# Fitting a nanobody to an archaeal PIN-family protein

How can a binder cover greasy side chains without stranding the polar groups between them? The problem arises on our target, a putative toxin-antitoxin system toxin component of the PIN family, from an archaeon. The site spans helices and an adjoining loop, mixing hydrocarbon surfaces with lysines, hydroxyls and exposed backbone.

Target sequence: MKVVLDTNVLISAFLWSGKPAEVMRQVEVGRVKMYLSQDILEEIEVVLEKDKLKTPIAASGQSVRLVMNKIYSMAHVVSPTAKTSRVKEDPDDDKFLDCAVECKADYIVSGDRHLLKLEEYQRIKIITASQFLKLIKG

Starting nanobody: EVQLVESGGGLVQPGGSLRLSCAASGYTFSDSIYGWYRQAPGKGREFVAAINDGGRTNYADSVKGRFTISRDNSKNTVYLQMNSLRAEDTAVYYCAAYPGAGLFEPYWGQGTQVTVSS

This is the structural model for those sequences.
């Protein structure tokens, strides 16, 4: 099973213990394959360095470098060859569609309402972390 | 409407103790990370302590060993037990909540005054 996580779901998975963290445990044990692109990795690092995340990072006992190293060790990195212009309200979200199309992902896991309202793109389903966990627990 | 209400501040002598509370309302905060910050007159807001949703804690060096952050998810309340208080602990203490979903923007309480004076 191949997935692409949006940036906020992925960051939440490392800093909080909610549903995103449960998805990440399935990646760690090899039941789920997580795919990222270099553009997504760069966005993750930019977001992790924002002031609003300093306290969550400290509370987790981690650092930006440690979180990025864990992400690199767990992710399959792809180089998308096509550019999507599908999410006009938030063009930065197109990188998740590009990555998902390149790796032929089964799912994009997101909390972003602009991505979620697409419901599906080229047979790739766009769902929340809670919805995804219900699928794989069956 | 998310609200954070701090309480438990007051006047205390050096060496004394206070317990601050931060009651959260508006939605379930069991998934949130909480922090305590303080601001002395004429100074910037500084980090005091944090607790994540799994119970892991972190403290500023200046309070480590004297202050204890804890949480009771059944009451949506975060506590700061402050022991061995010093004059330098005098400040307005603020509670902050960091939700685990969406934009990661913190919510802030209005603050409670702690004064350590002989």
């Amino acid at each position: 099973m191949k997935v692409v996580l949006d940036t906020n779901v992925l960051i939440s998975a490392f800093l909080w213990s909610g549903k995103p963290a449960e998805v990440m445990r399935q990646v760690e044990v090899g039941r789920v394959k997580m795919y990222l692109s270099q553009d997504i990795l760069e966005e993750i690092e930019v977001v992790l360095e924002k002031d609003k995340l300093k306290t969550p990072i400290a509370a987790s006992g981690q650092s930006v470098r440690l979180v990025m190293n864990k992400i690199y060790s767990m992710a399959h990195v792809v180089s998308p060859t096509a550019k999507t212009s599908r999410v006009k309200e938030d063009p930065d979200d197109d990188k998740f569609l590009d990555c998902a199309v390149e790796c032929k992902a089964d799912y994009i896991v997101s909390g972003d309402r602009h991505l979620l309202k697409l419901e599906e793109y080229q047979r790739i389903k766009i769902i929340t972390a809670s919805q995804f966990l219900k699928l794989i627990k069956g | 409407e998310v609200q954070l209400v701090e309480s438990g501040g007051g006047l205390v002598q050096p060496g004394g103790s206070l317990r601050l509370s931060c009651a959260a309302s508006g939605y379930t905060f069991s998934d949130s990370i909480y922090g305590w910050y303080r601001q002395a007159p004429g100074k910037g807001r500084e980090f005091v302590a944090a607790i994540n949703d799994g119970g892991r804690t972190n403290y500023a060096d200046s309070v480590k060993g004297r202050f204890t952050i804890s949480r009771d998810n059944s009451k949506n309340t975060v506590y700061l037990q402050m022991n061995s208080l010093r004059a330098e602990d005098t400040a307005v203490y603020y509670c902050a909540a960091y939700p685990g979903a969406g934009l990661f923007e913190p919510y802030w309480g209005q603050g409670t005054q702690v004064t350590v004076s002989s």

All structures and effects described here are computer predictions, not measurements. Residues are numbered sequentially along each chain, without an antibody numbering scheme. Each variant mutates the running best, initially the starting nanobody, and is compared with it.

## 1. What do valine in place of Asp53 and tyrosine in place of Phe104 do?

Predicted affinity is lower. In CDR2, Asp53 hydrogen-bonds to the target's Ser17, which valine's side chain cannot do. In CDR3, Phe104 sits in a largely hydrophobic pocket formed by target residues Asn8, Ile11, Ser12, Trp16, Lys52 and Leu53, whereas tyrosine only grazes that lysine. Either loss could be responsible.

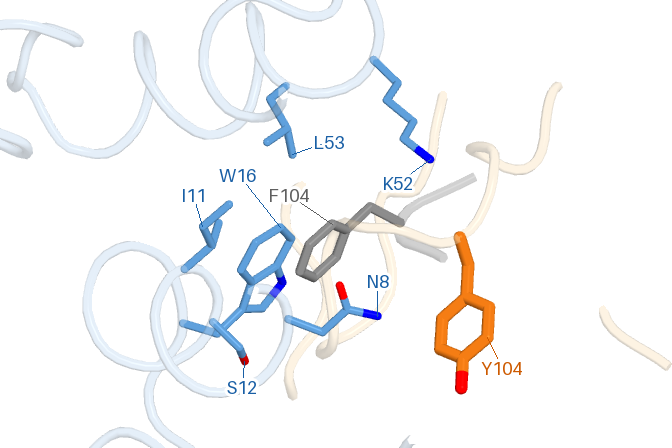
Tyrosine in place of Phe104, with the old side chain gray, the new one orange, and target residues including Ile11, Trp16 and Leu53 blue. Dashes in these pictures mark polar contacts in a single prediction; the discussion ignores those that don't recur across predictions.

## 2. What about leucine in place of Ile33 and aspartate in place of Glu105?

The variant is predicted to bind far more weakly. Ile33 in CDR1 normally rests against the target's Trp16 and Pro56, and Glu105 in CDR3 forms a salt bridge with target Lys52. Both mutations preserve chemistry while altering shape or reach, but no reliable pose emerges to show which matters.

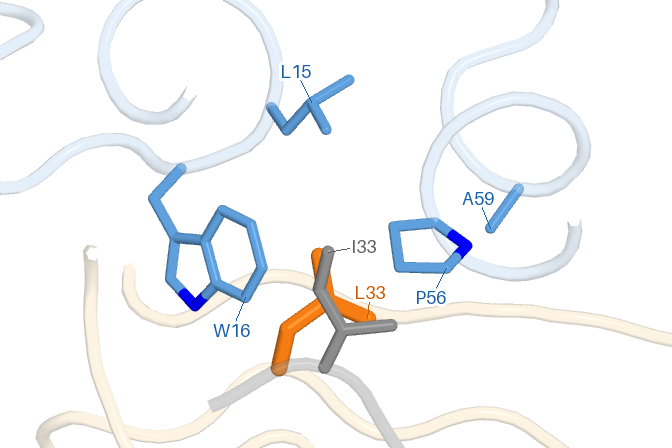
Leucine in place of Ile33, near target Trp16 and Pro56.

## 3. What follows from glutamate in place of Arg56, lysine in place of Tyr98, isoleucine in place of Gly100 and glutamine in place of Phe104?

Together they are predicted to be strongly deleterious, and the binding arrangement becomes uncertain. The original residues contact the target at Ser60, Thr55 and Pro56, Ser12, and the pocket, respectively. Exchanging two aromatic rings for polar chains may cost packing, though no single mutation can be blamed.

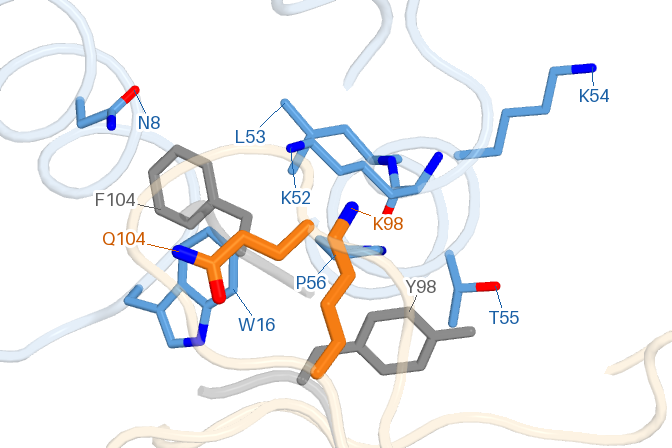
Glutamine in place of Phe104 and lysine in place of Tyr98, overlaid on the earlier pose near target Trp16, Lys52 and Pro56.

## 4. How does the binder take glycine in place of Ser32, aspartate in place of both Gly100 and Leu103, and lysine in place of Gly102?

Weaker binding is predicted. The CDR3 backbone loses hydrogen bonds from position 100 to target Ser12 and from 103 to target Lys52, although Lys102 keeps the bond to target Asn8. Position 32 had little contact to lose. Three new charges may unsettle the loop.

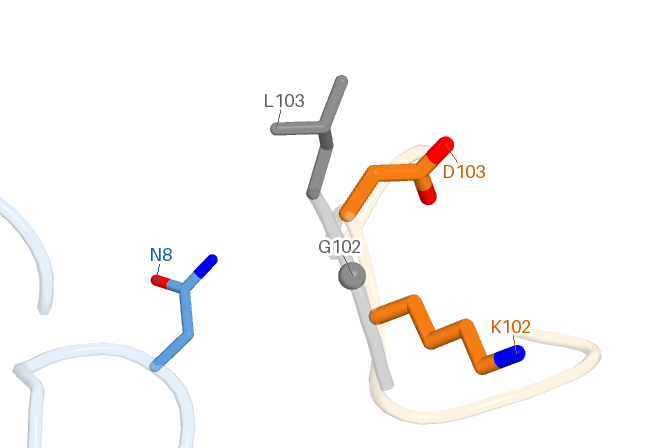
Aspartate in place of Leu103 and lysine in place of Gly102, with target Asn8.

## 5. What happens with glutamate in place of Asp31 and leucine in place of Ile33?

Predicted affinity is much lower. Yet leucine still meets the target's Trp16 and Pro56, Glu31 gains a backbone hydrogen bond to that tryptophan, and Phe104 merely loses target Ser12. These contacts do not explain the drop. Leucine also appears in variant 2, which casts suspicion on its different branching.

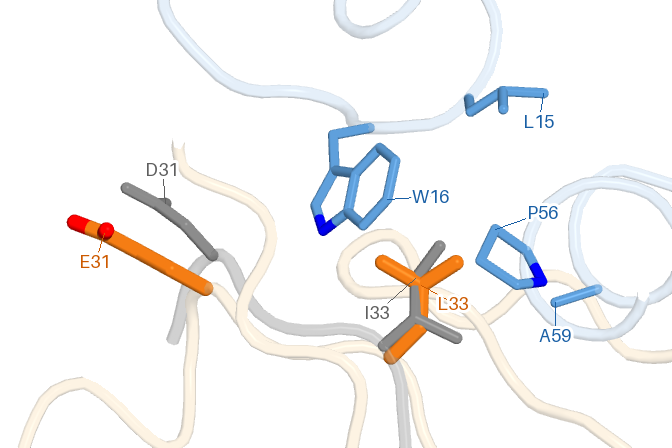
Leucine in place of Ile33 and glutamate in place of Asp31, near target Trp16 and Pro56.

## 6. What does glutamate in place of Pro106 change?

The mutation is predicted to be neutral, and the running best stays. Both residues just brush the target's Lys52 from CDR3. Phe104 trades target Ser12 for Val47, and Glu105 loses its salt bridge, suggesting that this charge pair is dispensable.

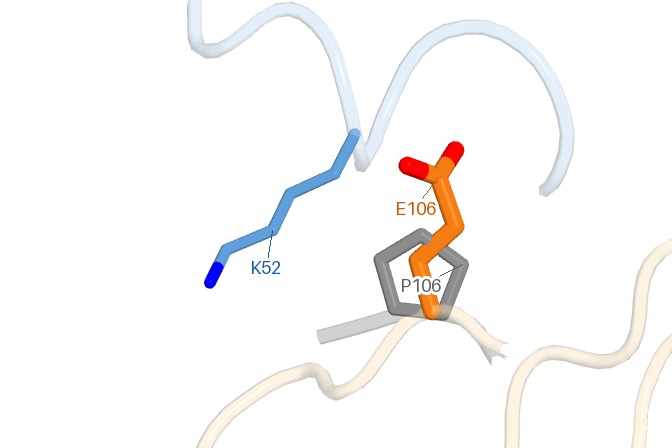
Glutamate in place of Pro106, beside target Lys52.

## 7. How about asparagine in place of Gly102 and aspartate in place of Pro106?

This pair is predicted to be harmful. Position 102 loses its backbone hydrogen bond to target Asn8, while Asp106 stays peripheral. Leu103 moves against the target's Asn8, Ile11 and Trp16 as Phe104 leaves the first two, so the loop appears to sit differently in the pocket.

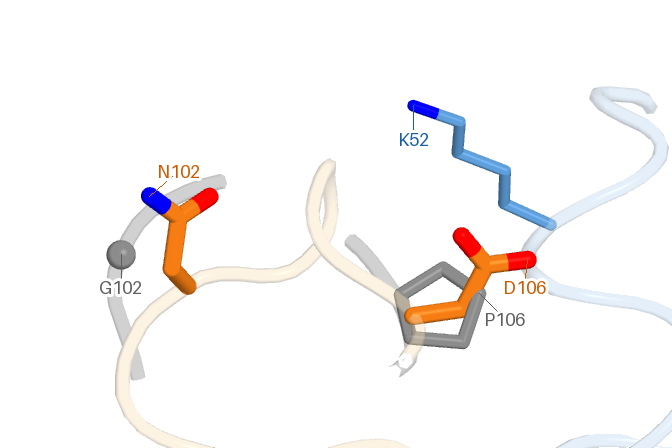
Aspartate in place of Pro106 and asparagine in place of Gly102, with target Lys52.

## 8. What is the effect of tyrosine in place of Glu105?

Predicted affinity falls sharply, and the model cannot place the binder with confidence. Tyrosine cannot form the salt bridge to target Lys52, but variant 6 loses that bridge harmlessly. The bulky ring, or the loss of negative charge itself, may matter more.

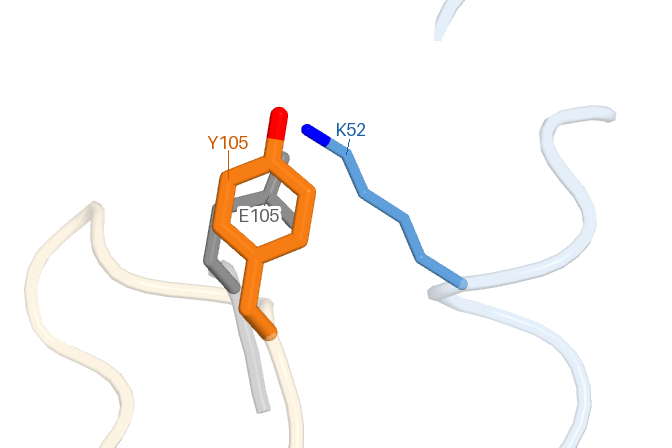
Tyrosine in place of Glu105, with target Lys52.

## 9. What comes of isoleucine in place of Pro99 and serine in place of Phe104?

Predicted affinity is higher, making this the running best. Serine leaves the pocket, but neighboring Leu103 gains packing against the target's Asn8 and Ile11, apparently standing in for the ring. Tyr98 also settles against target Lys52, while Glu105's salt bridge disappears. Ile99, like proline, hardly touches the target, so any benefit from it may come through loop shape.

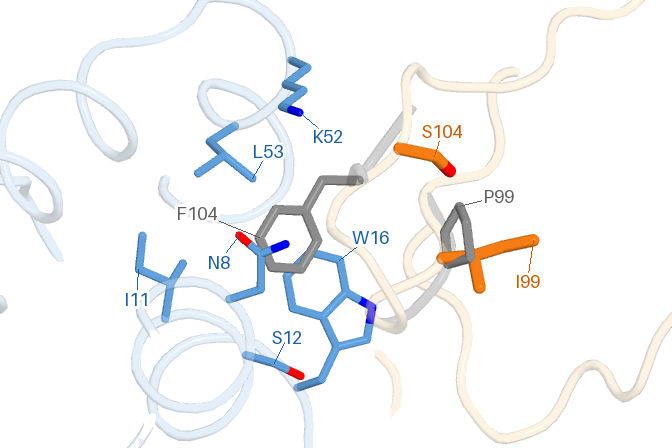
Serine in place of Phe104 and isoleucine in place of Pro99, near target Ile11, Trp16 and Leu53.

## 10. What about glycine in place of Ser32, glutamine in place of Leu103, phenylalanine in place of Ser104 and glutamate in place of Pro106?

The variant is predicted to bind more tightly and becomes the running best, carrying Ile99 forward. Phe104 refills the pocket, reaches target Val47 and takes over the backbone hydrogen bond to target Lys52 as Gln103 withdraws. Glu106 lies against that lysine, and Gly32 makes no lasting contact. One large hydrophobic residue beside a polar neighbor may suit the pocket, though the four mutations share the credit.

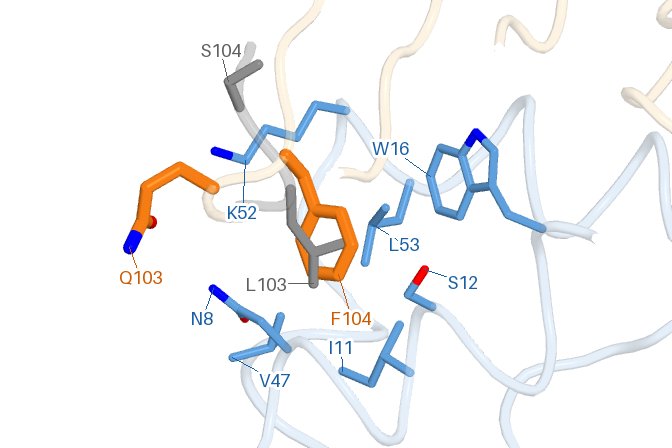
Phenylalanine in place of Ser104 and glutamine in place of Leu103, near target Ile11, Trp16, Val47 and Leu53.

## 11. What do glutamate in place of Asp31 and isoleucine in place of Phe104 do?

They are predicted to be harmless but bring no gain, so neither is kept. Glu31 retains the backbone hydrogen bond that Asp31 now makes to target Trp16. Isoleucine covers most of the pocket, missing target Ser12 and Val47, so an aromatic ring seems optional. Tolerance of Glu31 here also points toward Leu33 as the trouble in variant 5.

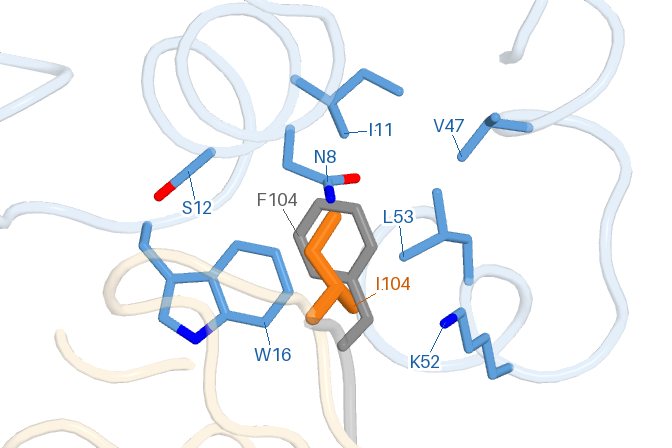
Isoleucine in place of Phe104, near target Ile11, Trp16 and Leu53.

## 12. What happens with threonine in place of Tyr98?

This mutation is predicted to be beneficial and joins the running best. Tyrosine lies across the target's Lys52, Thr55 and Pro56. Threonine keeps the proline contact, packs against target Trp16 and hydrogen-bonds to the backbone of target Lys52. Its compact, partly polar side chain may allow a closer fit, as Ile33 now reaches target Thr55.

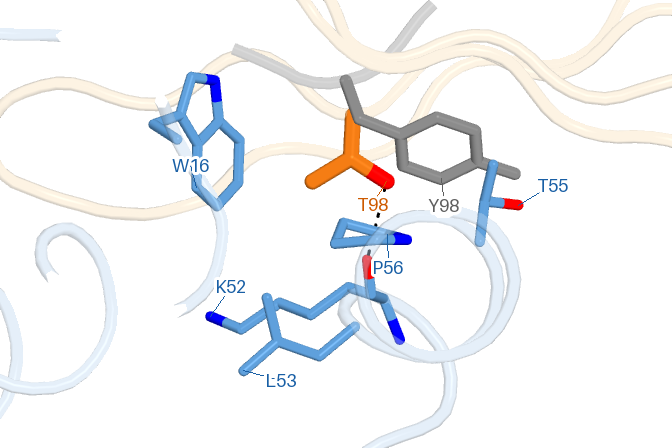
Threonine in place of Tyr98, near target Trp16, Lys52 and Pro56.

## 13. What follows from alanine in place of Asn58, proline in place of both Gly100 and Glu106, and lysine in place of Gly102?

Predicted affinity is essentially unchanged, and the running best stands. Binder positions 58, 98 and 102 lose hydrogen bonds to the target's Ala58, Lys52 and Asn8, respectively. Meanwhile, Pro100 packs against target Trp16 and Glu105 regains its salt bridge. Gains and losses may cancel.

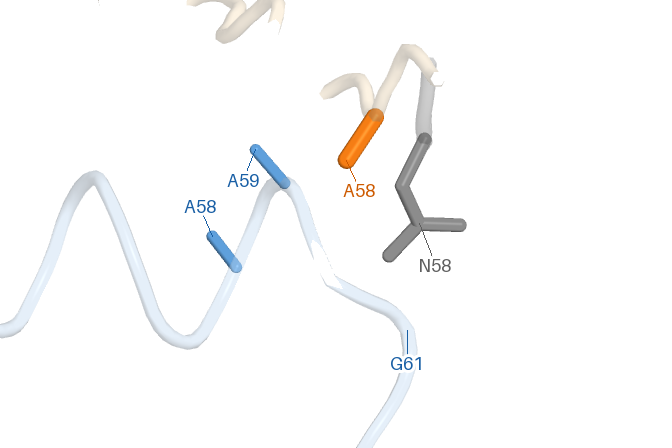
Alanine in place of the binder's Asn58, near target Ala58, Ala59 and Gly61.

## 14. How does tyrosine in place of Ile33 fare?

Far weaker binding is predicted, with no dependable pose. Isoleucine nestles against the target's Trp16, Thr55 and Pro56, where a long, rigid ring probably lacks room. Together with the leucine variants, this suggests a space selective for shape.

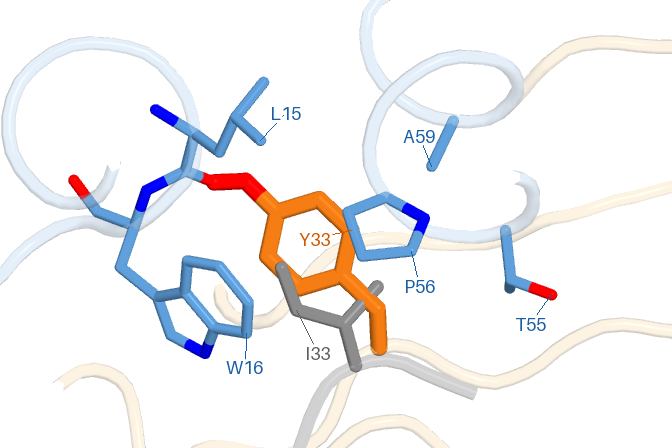
Tyrosine in place of Ile33, near target Trp16, Thr55 and Pro56.

## 15. What about arginine in place of Gly35 and phenylalanine in place of Gly102?

The pair is predicted to be very harmful, leaving the pose unresolved. Gly35 in CDR1 skims target Thr55, and Gly102 hydrogen-bonds to target Asn8 through its backbone. Either large replacement could crowd the interface, although lysine at 102 is tolerated in variant 13.

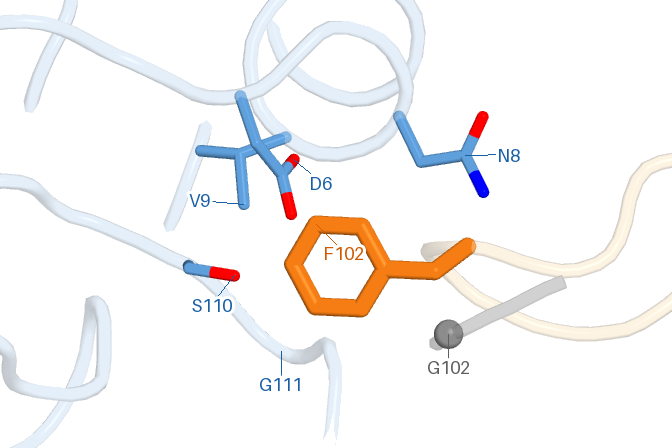
Phenylalanine in place of Gly102, overlaid on the earlier pose near target Asp6, Asn8 and Val9.

## 16. What comes of valine in place of Gly54, tyrosine in place of Thr98, glutamate in place of Gly102 and glycine in place of Phe104?

Predicted affinity is far lower. Glycine gives up the pocket, and position 103 no longer has leucine to compensate. Tyr98 reverses an earlier gain, Glu102 touches target Asn8 without the backbone hydrogen bond, and Val54 remains marginal. The lost pocket packing is a plausible cause, but is not isolated.

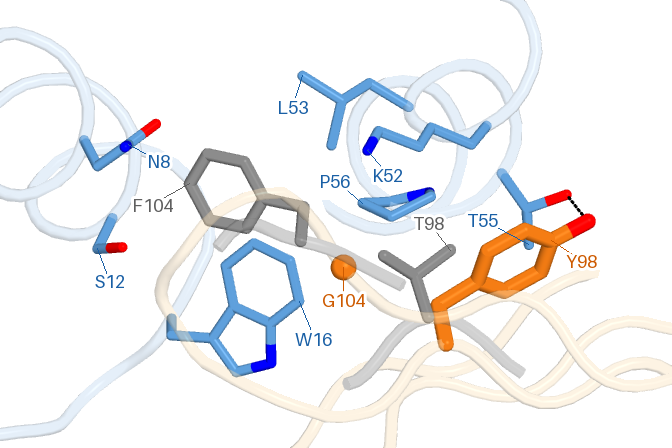
Tyrosine in place of Thr98 and glycine in place of Phe104, near target Trp16, Lys52, Leu53 and Pro56.

## 17. What does tyrosine in place of Asn52 do?

It is predicted to be strongly deleterious. This CDR2 asparagine only lightly touches the target's Leu15 and Ala59, whereas tyrosine packs against the leucine. The added contact does not explain the decline, though the ring may be too bulky here.

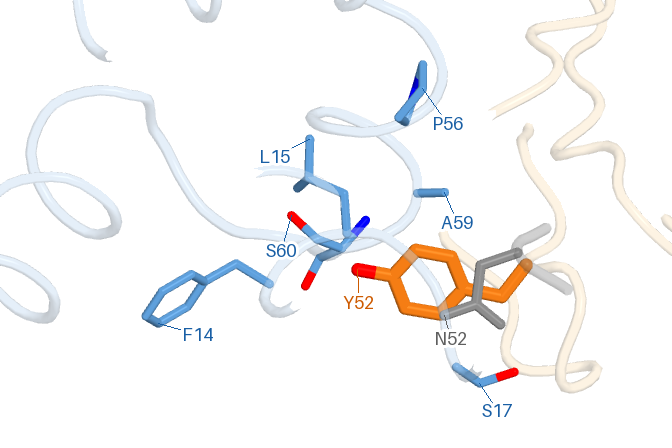
Tyrosine in place of the binder's Asn52, near target Leu15, Ser17 and Ala59.

## The resulting design

Variant 12 is the overall best, with a confidently modelled interface and much higher predicted affinity than the start. Its new residues are Gly32, Thr98, Ile99, Gln103 and Glu106.

Final sequence: EVQLVESGGGLVQPGGSLRLSCAASGYTFSDGIYGWYRQAPGKGREFVAAINDGGRTNYADSVKGRFTISRDNSKNTVYLQMNSLRAEDTAVYYCAATIGAGQFEEYWGQGTQVTVSS

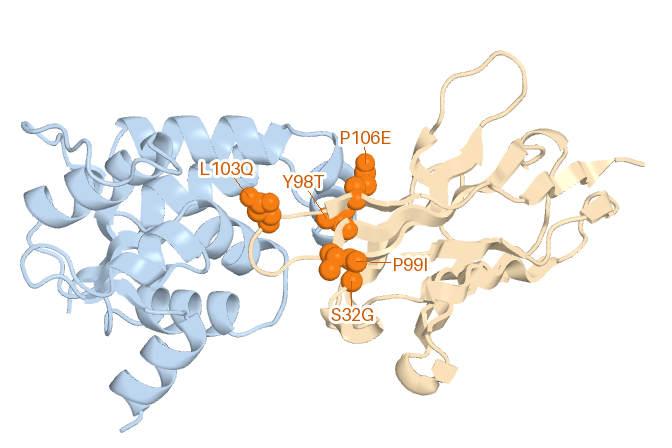
The final complex, with the target pale blue, the binder pale orange and side chains that differ from the start as orange spheres.

## What this target wants

The predictions favor a hydrophobic CDR3 side chain against the target's Ile11, Trp16 and Leu53: phenylalanine or isoleucine at binder position 104, or alternatively leucine at 103. Beside target Trp16 and Pro56, they favor compact, beta-branched residues, namely isoleucine at 33 and threonine at 98.

Polar contacts surround this core in the best model. Binder Asp53 hydrogen-bonds to target Ser17, framework Tyr37 to target Thr55, and binder Arg56 and Asn58 to the backbone of target Ser60 and Ala58. None is tested alone, and the salt bridge to target Lys52 appears optional.

The predictions argue against tyrosine at binder positions 33, 52 or 105 and, less directly, against leucine at 33, bulky replacements for glycines 35 and 102 together, or leaving the pocket without a hydrophobic occupant.